Scientist: The target is a galectin from Caenorhabditis bovis, possibly a single domain of it: MADGDEFIITAKLFEQNQLSRARALFELYSSSGAIILHFRHDFETPSQKKKIVLNSWSVWGWGNELHHASPFKPGQHVKIHVKKLGDIYEITLTDGVVLTFPHRFSDTQNPTSFYYLGDWTFSKIQMICAKRNSESE

The starting minibinder is: MESIPAMEMIPNTTITLEQKSDDEIVSAWEKRNPRTGRVRRGTDTYTRRINEKGEAVWELTEARQ

Predicted complex (target, then binder):
Amino acid sequence: MADGDEFIITAKLFEQNQLSRARALFELYSSSGAIILHFRHDFETPSQKKKIVLNSWSVWGWGNELHHASPFKPGQHVKIHVKKLGDIYEITLTDGVVLTFPHRFSDTQNPTSFYYLGDWTFSKIQMICAKRNSESE
Amino acid sequence: MESIPAMEMIPNTTITLEQKSDDEIVSAWEKRNPRTGRVRRGTDTYTRRINEKGEAVWELTEARQ
Repeated sequence: MADGDEFIITAKLFEQNQLSRARALFELYSSSGAIILHFRHDFETPSQKKKIVLNSWSVWGWGNELHHASPFKPGQHVKIHVKKLGDIYEITLTDGVVLTFPHRFSDTQNPTSFYYLGDWTFSKIQMICAKRNSESE
Repeated sequence: MESIPAMEMIPNTTITLEQKSDDEIVSAWEKRNPRTGRVRRGTDTYTRRINEKGEAVWELTEARQ
């Protein structure tokens, strides 16, 4: 996943009475197994507040968590659009809210695969590793 | 649903996964030759089954170009 590349999930969150993990998440991995972007929606439960958590993981462990208010609700159809823009990831949510997350790794460590888990069912996942600018060749 | 087929982000490639049913995922892929601009397309079909441990696994059951 280079600059301008996109990762898009369209999914339905489980209803509150269907929760198992009380989380809906995806992760973008480097070829070395680092987690470049961990995106998690936490459902509201008696022991857990509703939020979005962003982080990264390396051989040194988890980095600093970034927390955001989550606009998502149980049973909602959601779309999450990730675009790589140099040293950040621009993350656009269903309601038009835009989050940013830093690229915490070297320019040569980029997402090459993804992982998907939790209390949601995707209808579509798109990975767009688009044509690079052909004018320079 | 704890897992889906492993998928890679490949340069000059667009992959679209669609969940057709609880037991079927279709991957539509498009690969662009960066030198010529020529595009190749195909589809891969993954079918869910339960293994002998009772775990859901996704198996490639059809590939077309």

Colleague: The structures and all effects on binding described here are computed predictions, not laboratory measurements.

Scientist: What does p.Gln19Val do in the binder's first strand?

Colleague: It comes out behind the starting design in the prediction. Like glutamine, valine lies against target Phe122 and makes a backbone hydrogen bond with target Ser123, and it adds some packing with that serine. The contacts don't explain the decline, so the start remains the working design.

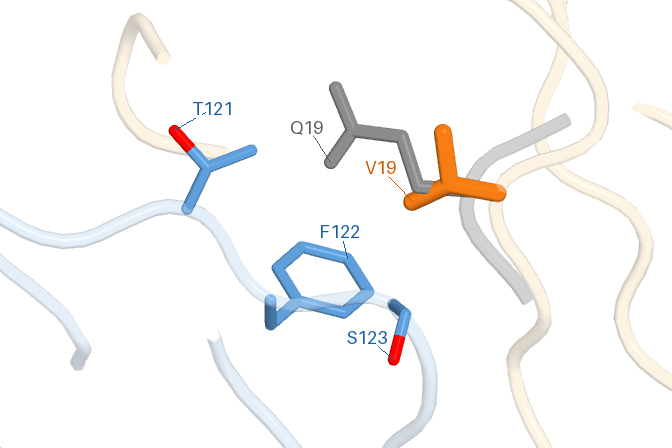
Replacement p.Gln19Val near target Thr121, Phe122 and Ser123, with the old side chain gray, the new one orange and target residues blue. Dashes in these pictures mark polar contacts in a single prediction; only those that persist from model to model count as bonds in the text.

Scientist: And p.Met9Val, in the loop before that strand?

Colleague: The prediction puts it behind. Methionine reaches the target's Met1, Phe7, Pro111, Thr112 and Met127. Valine picks up target Cys129 but loses Phe7, Pro111 and a backbone hydrogen bond with Thr112. A short, branched side chain probably fills this largely nonpolar site poorly.

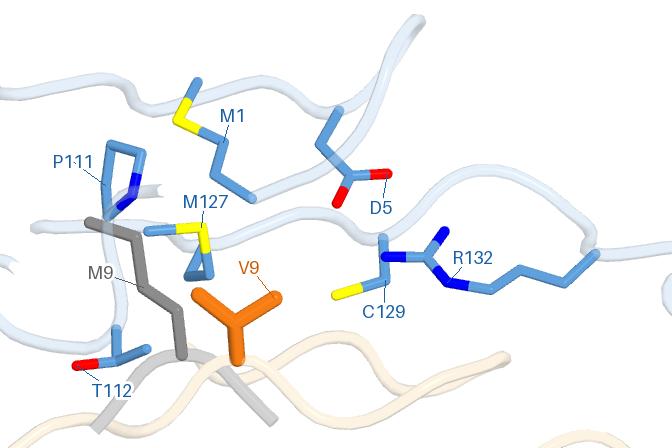
Replacement p.Met9Val with target Met1, Pro111, Thr112, Met127 and Cys129.

Scientist: How about p.Glu18Thr in the first strand?

Colleague: It comes out about level in the prediction. Glutamate rests against target Lys124, while threonine only grazes target Phe122 and Ser123. The glutamate's contact seems to contribute little, and the working design stays as it is.

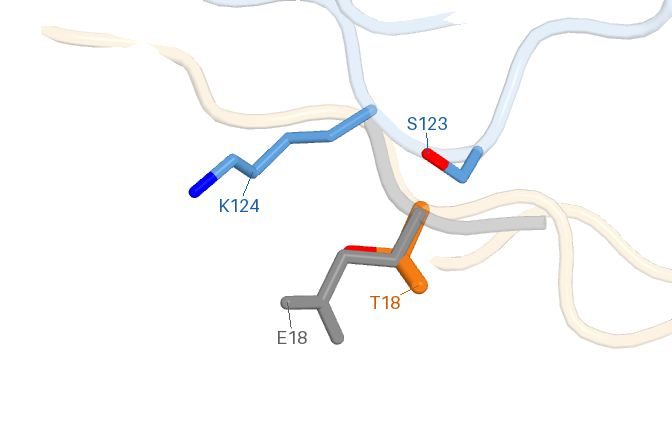
Replacement p.Glu18Thr beside target Ser123 and Lys124.

Scientist: What happens next door with p.Leu17Trp?

Colleague: That mutant falls far behind in the prediction. Leucine nestles against target Phe114, Phe122 and Ile125, with a backbone hydrogen bond to Ile125. With tryptophan, the binder cannot be placed reliably. Its large, rigid ring may be too much for the space.

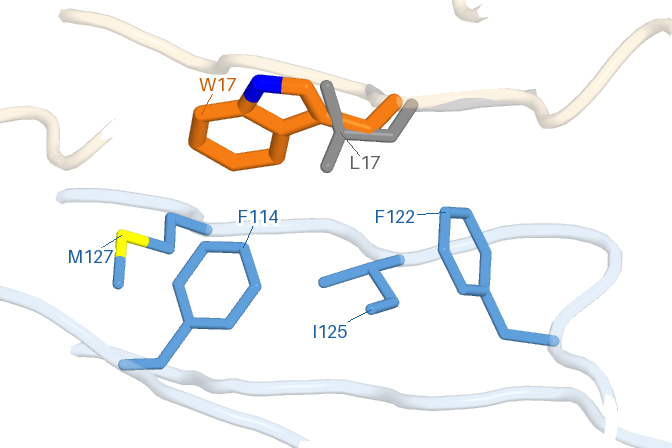
Replacement p.Leu17Trp among target Phe114, Phe122, Ile125 and Met127.

Scientist: And tryptophan one position along, p.Glu18Trp?

Colleague: It comes out ahead in the prediction and becomes the working design. Tryptophan keeps the contact with target Lys124, and its broad ring plausibly covers the lysine's hydrocarbon stem better. Neighbors in a strand point opposite ways, which may explain why it fits here. Binder Glu2 also gains a salt bridge with target Arg21.

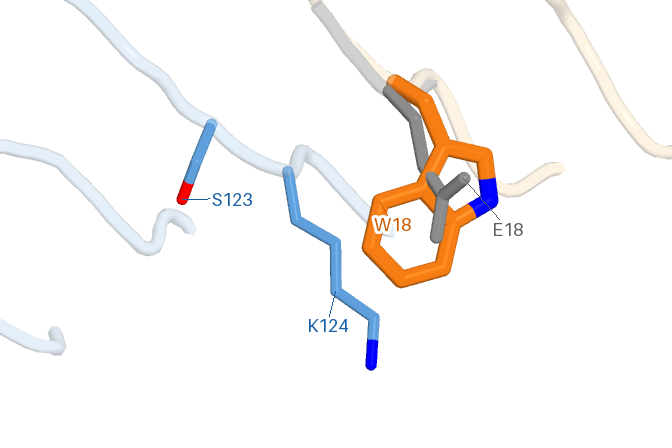
Replacement p.Glu18Trp beside target Ser123 and Lys124.

Scientist: With Trp18 in place, how does p.Met9Val fare?

Colleague: This time it lands far behind in the prediction. Methionine here holds its earlier contacts and also touches target Cys129, whereas the valine mutant has no dependable pose. Both backgrounds suggest that position 9 needs more reach than valine offers.

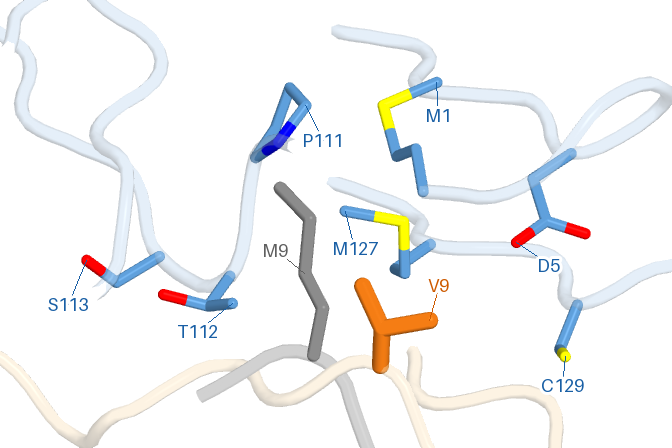
Replacement p.Met9Val in the Trp18 design, near target Met1, Pro111, Thr112, Met127 and Cys129.

Scientist: What about p.Glu2Thr, near the binder's N-terminus?

Colleague: The prediction is essentially unchanged. Glutamate has the salt bridge with target Arg21 and touches target Leu117, while threonine makes no lasting contact. That bridge therefore looks dispensable and is unlikely to explain the gain from Trp18. The working design keeps Glu2.

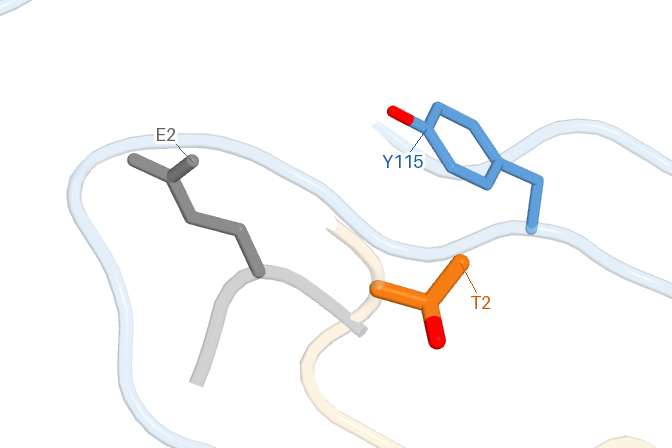
Replacement p.Glu2Thr near target Tyr115, with the earlier binder laid onto the new pose.

Scientist: And p.Asn12Gln, just before the first strand?

Colleague: It comes out far behind in the prediction. Both residues make the same backbone hydrogen bond with target Cys129, so the contacts offer no explanation. Asparagine readily adopts unusual turn geometries, and the loop may depend on that.

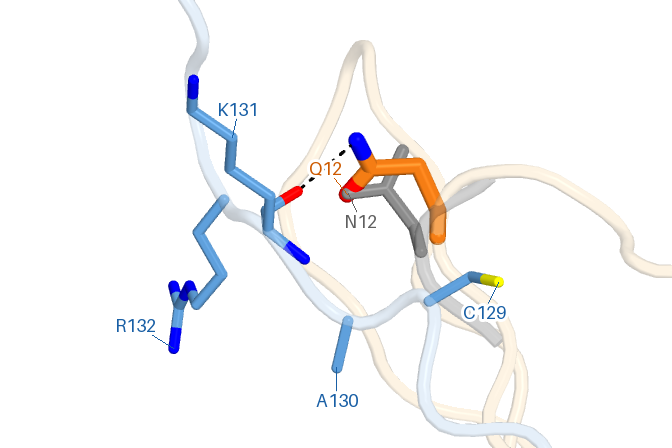
Replacement p.Asn12Gln near target Cys129, Ala130, Lys131 and Arg132.

Scientist: What does p.Met9Phe do?

Colleague: The prediction places it ahead, making it the new working design. Phenylalanine keeps all of methionine's contacts, including the backbone bond to target Thr112, and extends to target Leu28 and Ser113. The nonpolar ring probably fills the site more completely. Elsewhere, binder Met7 gains a backbone hydrogen bond with target Phe114, and the Glu2 salt bridge disappears.

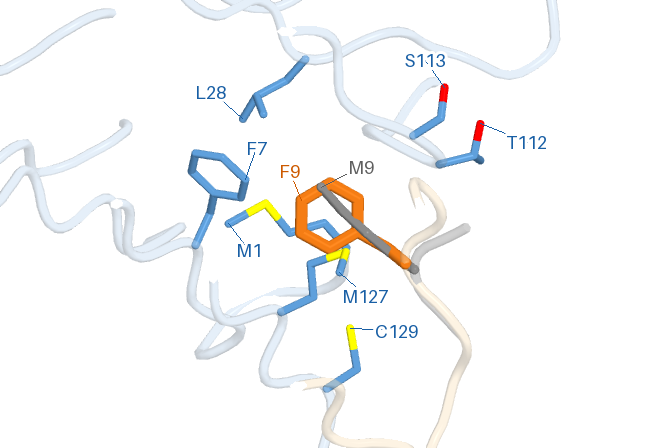
Replacement p.Met9Phe among target Met1, Phe7, Leu28, Thr112, Ser113, Met127 and Cys129.

Scientist: How does p.Ile25Leu do in the binder's second strand?

Colleague: It ends up behind in the prediction. Either side chain touches target Phe122, so the local contact doesn't explain it. Other contacts shift: binder Leu17 and Gln19 gain interactions with Phe122, while binder Met7 loses its backbone bond to target Phe114. Ile25 stays.

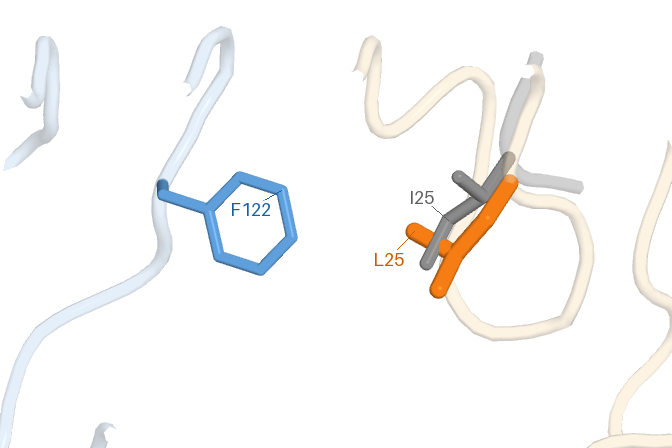
Replacement p.Ile25Leu beside target Phe122.

Scientist: What about a different ring at position 9, p.Phe9His?

Colleague: Histidine comes out far behind in the prediction. Phenylalanine sits among the target's Phe7, Leu28, Met127 and their neighbors, but the histidine mutant finds no convincing placement. A smaller ring with polar nitrogens likely suits these greasy surroundings badly, so aromaticity alone seems insufficient.

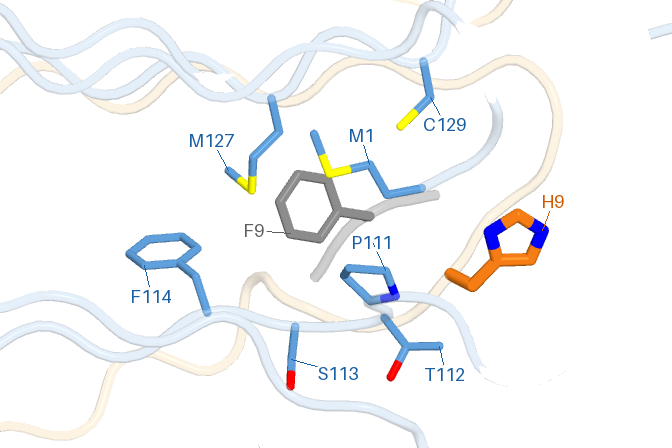
Replacement p.Phe9His laid onto the earlier design's pose, near target Met1, Pro111, Thr112, Phe114 and Met127.

Scientist: And p.Gln19Glu in the first strand?

Colleague: The prediction has it far behind. Glutamate retains the contact with target Phe122 and the backbone bond with Ser123, but binder Ile15 and Leu17 lose their packing with target Met127, and binder Met7 loses its bond to target Phe114. Given valine's result too, this position may prefer a neutral amide to either a charge or a short hydrophobic group.

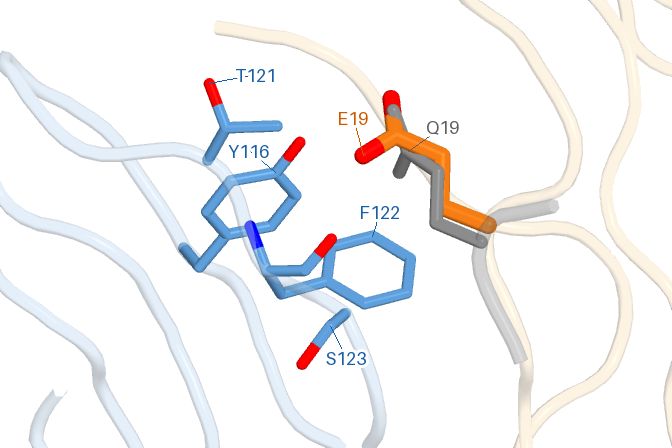
Replacement p.Gln19Glu near target Tyr116, Thr121, Phe122 and Ser123.

Scientist: What happens with a small residue at 17, p.Leu17Ala?

Colleague: It comes out behind in the prediction. Alanine preserves the backbone bond with target Ile125 but gives up leucine's side-chain contacts, which in this design are with target Ile125 and Met127. Alanine probably leaves a gap where tryptophan overfills.

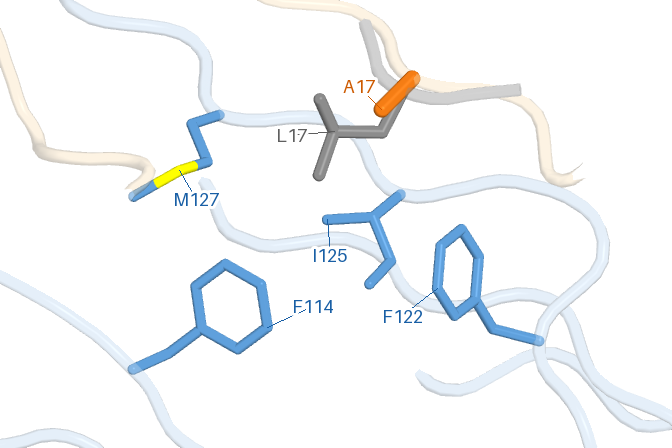
Replacement p.Leu17Ala among target Phe114, Phe122, Ile125 and Met127.

Scientist: How about p.Thr13Met, p.Thr16Asp and p.Leu17Met together in the first strand?

Colleague: The combination drops far behind in the prediction. Binder Met13 keeps the backbone bond with target Cys129, Asp16 adds a salt bridge with target Lys124, and Met17 trades target Met127 for Phe122. Meanwhile, binder Met7 and Asn12 lose their backbone bonds to the target. This mutant can't show which replacement is responsible, but the new salt bridge doesn't rescue it.

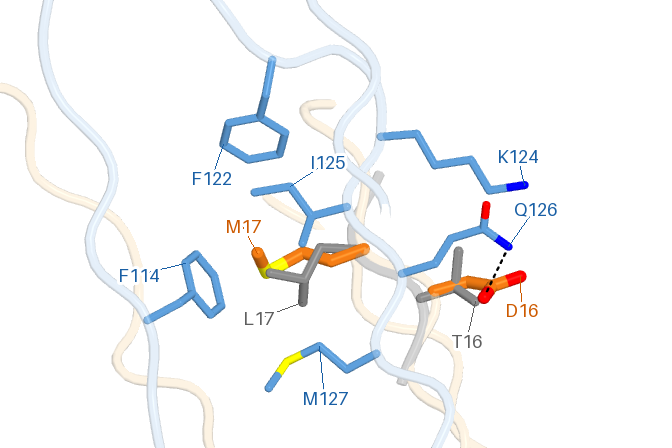
Replacements p.Leu17Met and p.Thr16Asp near target Phe122, Lys124, Ile125, Gln126 and Met127.

Scientist: And p.Ala6Ile in the N-terminal loop?

Colleague: It stays roughly level in the prediction. Both side chains only brush target Phe114 and Met127, so the extra hydrophobic bulk apparently finds nothing to fill. The working design retains Ala6.

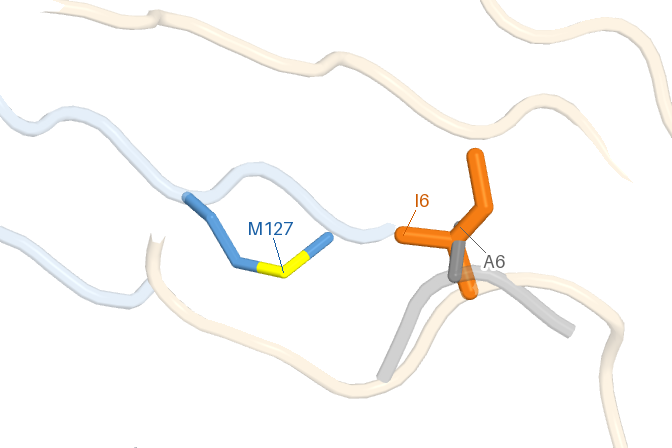
Replacement p.Ala6Ile near target Met127.

Scientist: What about p.Ile4Ala and p.Ile10Val in that loop, together with p.Ile25Gly in the second strand?

Colleague: This mutant comes out ahead in the prediction and becomes the working design. Binder Ala4 keeps target Phe122 and exchanges Phe114 for Tyr116. Val10 only skims target Cys129, as isoleucine does, and Gly25 gives up the Phe122 contact. Binder Met1 moves from target Tyr115 to Arg21, Leu117 and Gly118. Less bulk may let the N-terminus settle differently, though no single replacement can take the credit. Binder Met7 loses its backbone bond here too, so that loss alone is unlikely to explain the earlier declines.

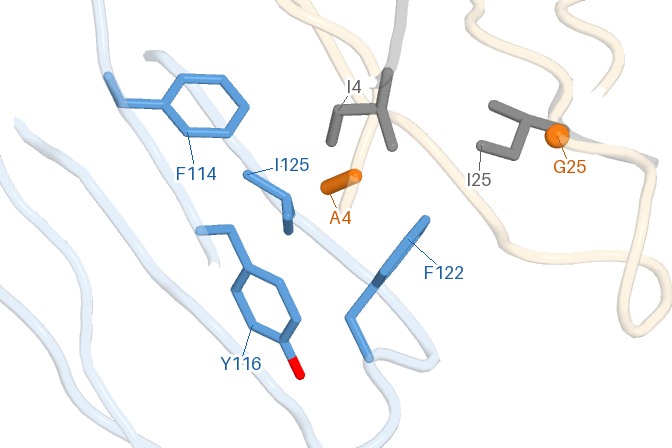
Replacements p.Ile4Ala and p.Ile25Gly near target Phe114, Tyr116, Phe122 and Ile125.

Scientist: How does p.Asn12Val fare in this design's loop?

Colleague: It trails far behind in the prediction. Asparagine now makes only glancing contact with target Cys129, Ala130 and Arg132, yet the valine mutant has no trustworthy pose. Taken with the glutamine result, this suggests that Asn12 matters by shaping the binder's loop.

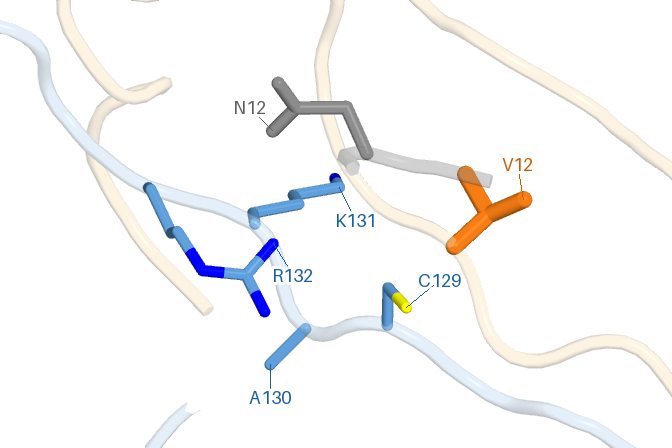
Replacement p.Asn12Val laid onto the earlier design's pose, near target Cys129, Ala130, Lys131 and Arg132.

Scientist: And p.Leu17Met on its own?

Colleague: The prediction leaves it far behind. Leucine here touches target Phe122 and keeps its backbone bond with Ile125, while methionine leaves the complex unresolved. Since the two are similar in size, leucine's branched shape probably matters. Met17 may also have hurt the earlier combination, although that background differs.

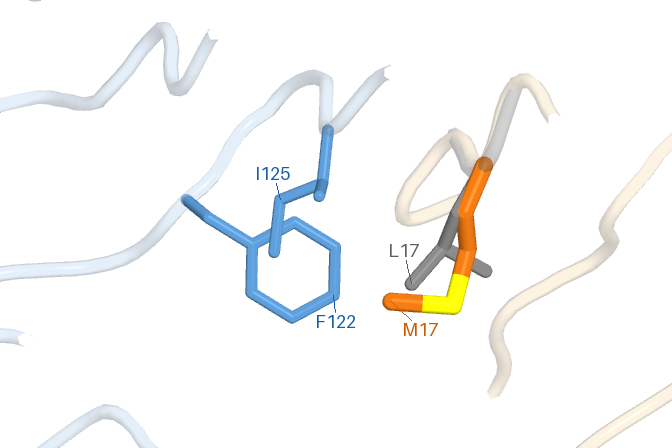
Replacement p.Leu17Met beside target Phe122 and Ile125.

Scientist: What do p.Met1His, p.Met7Tyr and p.Phe9Met do together in the N-terminal loop?

Colleague: They come out far behind in the prediction, with no credible pose. The replacements disturb binder Met1 at target Arg21, Leu117 and Gly118, binder Met7 at target Phe114 and Met127, and binder Phe9 in its nonpolar site. Methionine at 9 already looks less favorable than phenylalanine, and the more polar rings may add to the cost, but their shares can't be separated.

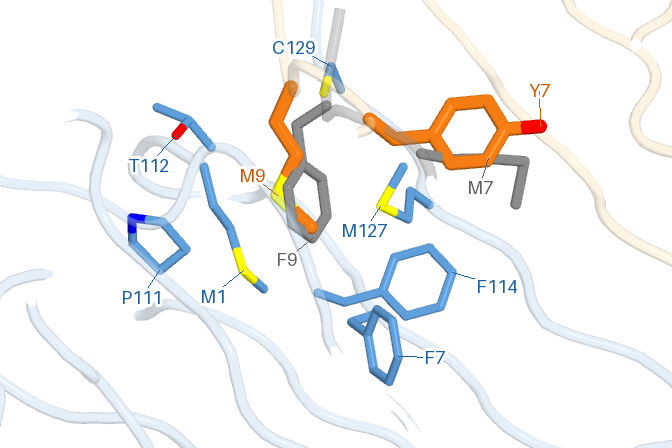
Replacements p.Phe9Met and p.Met7Tyr near target Met1, Phe7, Pro111, Thr112, Phe114 and Met127.

Scientist: Which design is best overall?

Colleague: The one carrying p.Ile4Ala, p.Met9Phe, p.Ile10Val, p.Glu18Trp and p.Ile25Gly. It comes out far ahead of the start in the prediction, with a confidently modelled interface. Its sequence is: MESAPAMEFVPNTTITLWQKSDDEGVSAWEKRNPRTGRVRRGTDTYTRRINEKGEAVWELTEARQ

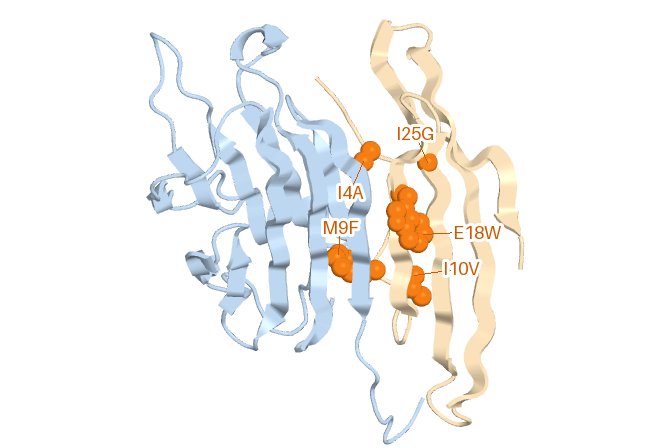
The final complex, with the target pale blue, the binder pale orange and side chains that differ from the start as orange spheres.

Scientist: So what does this target want from a binder?

Colleague: The predictions favor a strand paired along the target's edge, with binder Thr13, Ile15, Leu17 and Gln19 making backbone hydrogen bonds to target Cys129, Met127, Ile125 and Ser123, respectively. Along that strand, they favor leucine at 17 and glutamine at 19, both against target Phe122, and tryptophan at 18 over target Lys124.

In the binder's loop, they favor a large nonpolar ring at 9, reaching target Phe7, Leu28 and Met127, and asparagine at 12. Binder Met7 covers target Phe114 and Met127, and the N-terminus lies along target Tyr116 to Phe122. Smaller residues at binder positions 4, 10 and 25 are favored as a set, while the replacements tried alone at 2 and 6 make little difference.

The predictions argue against valine or histidine at 9, glutamine or valine at 12, alanine, methionine or tryptophan at 17, valine or glutamate at 19, and leucine at 25. They give little reason to chase salt bridges, and more to preserve the strand pairing and match nonpolar side chains to the space available.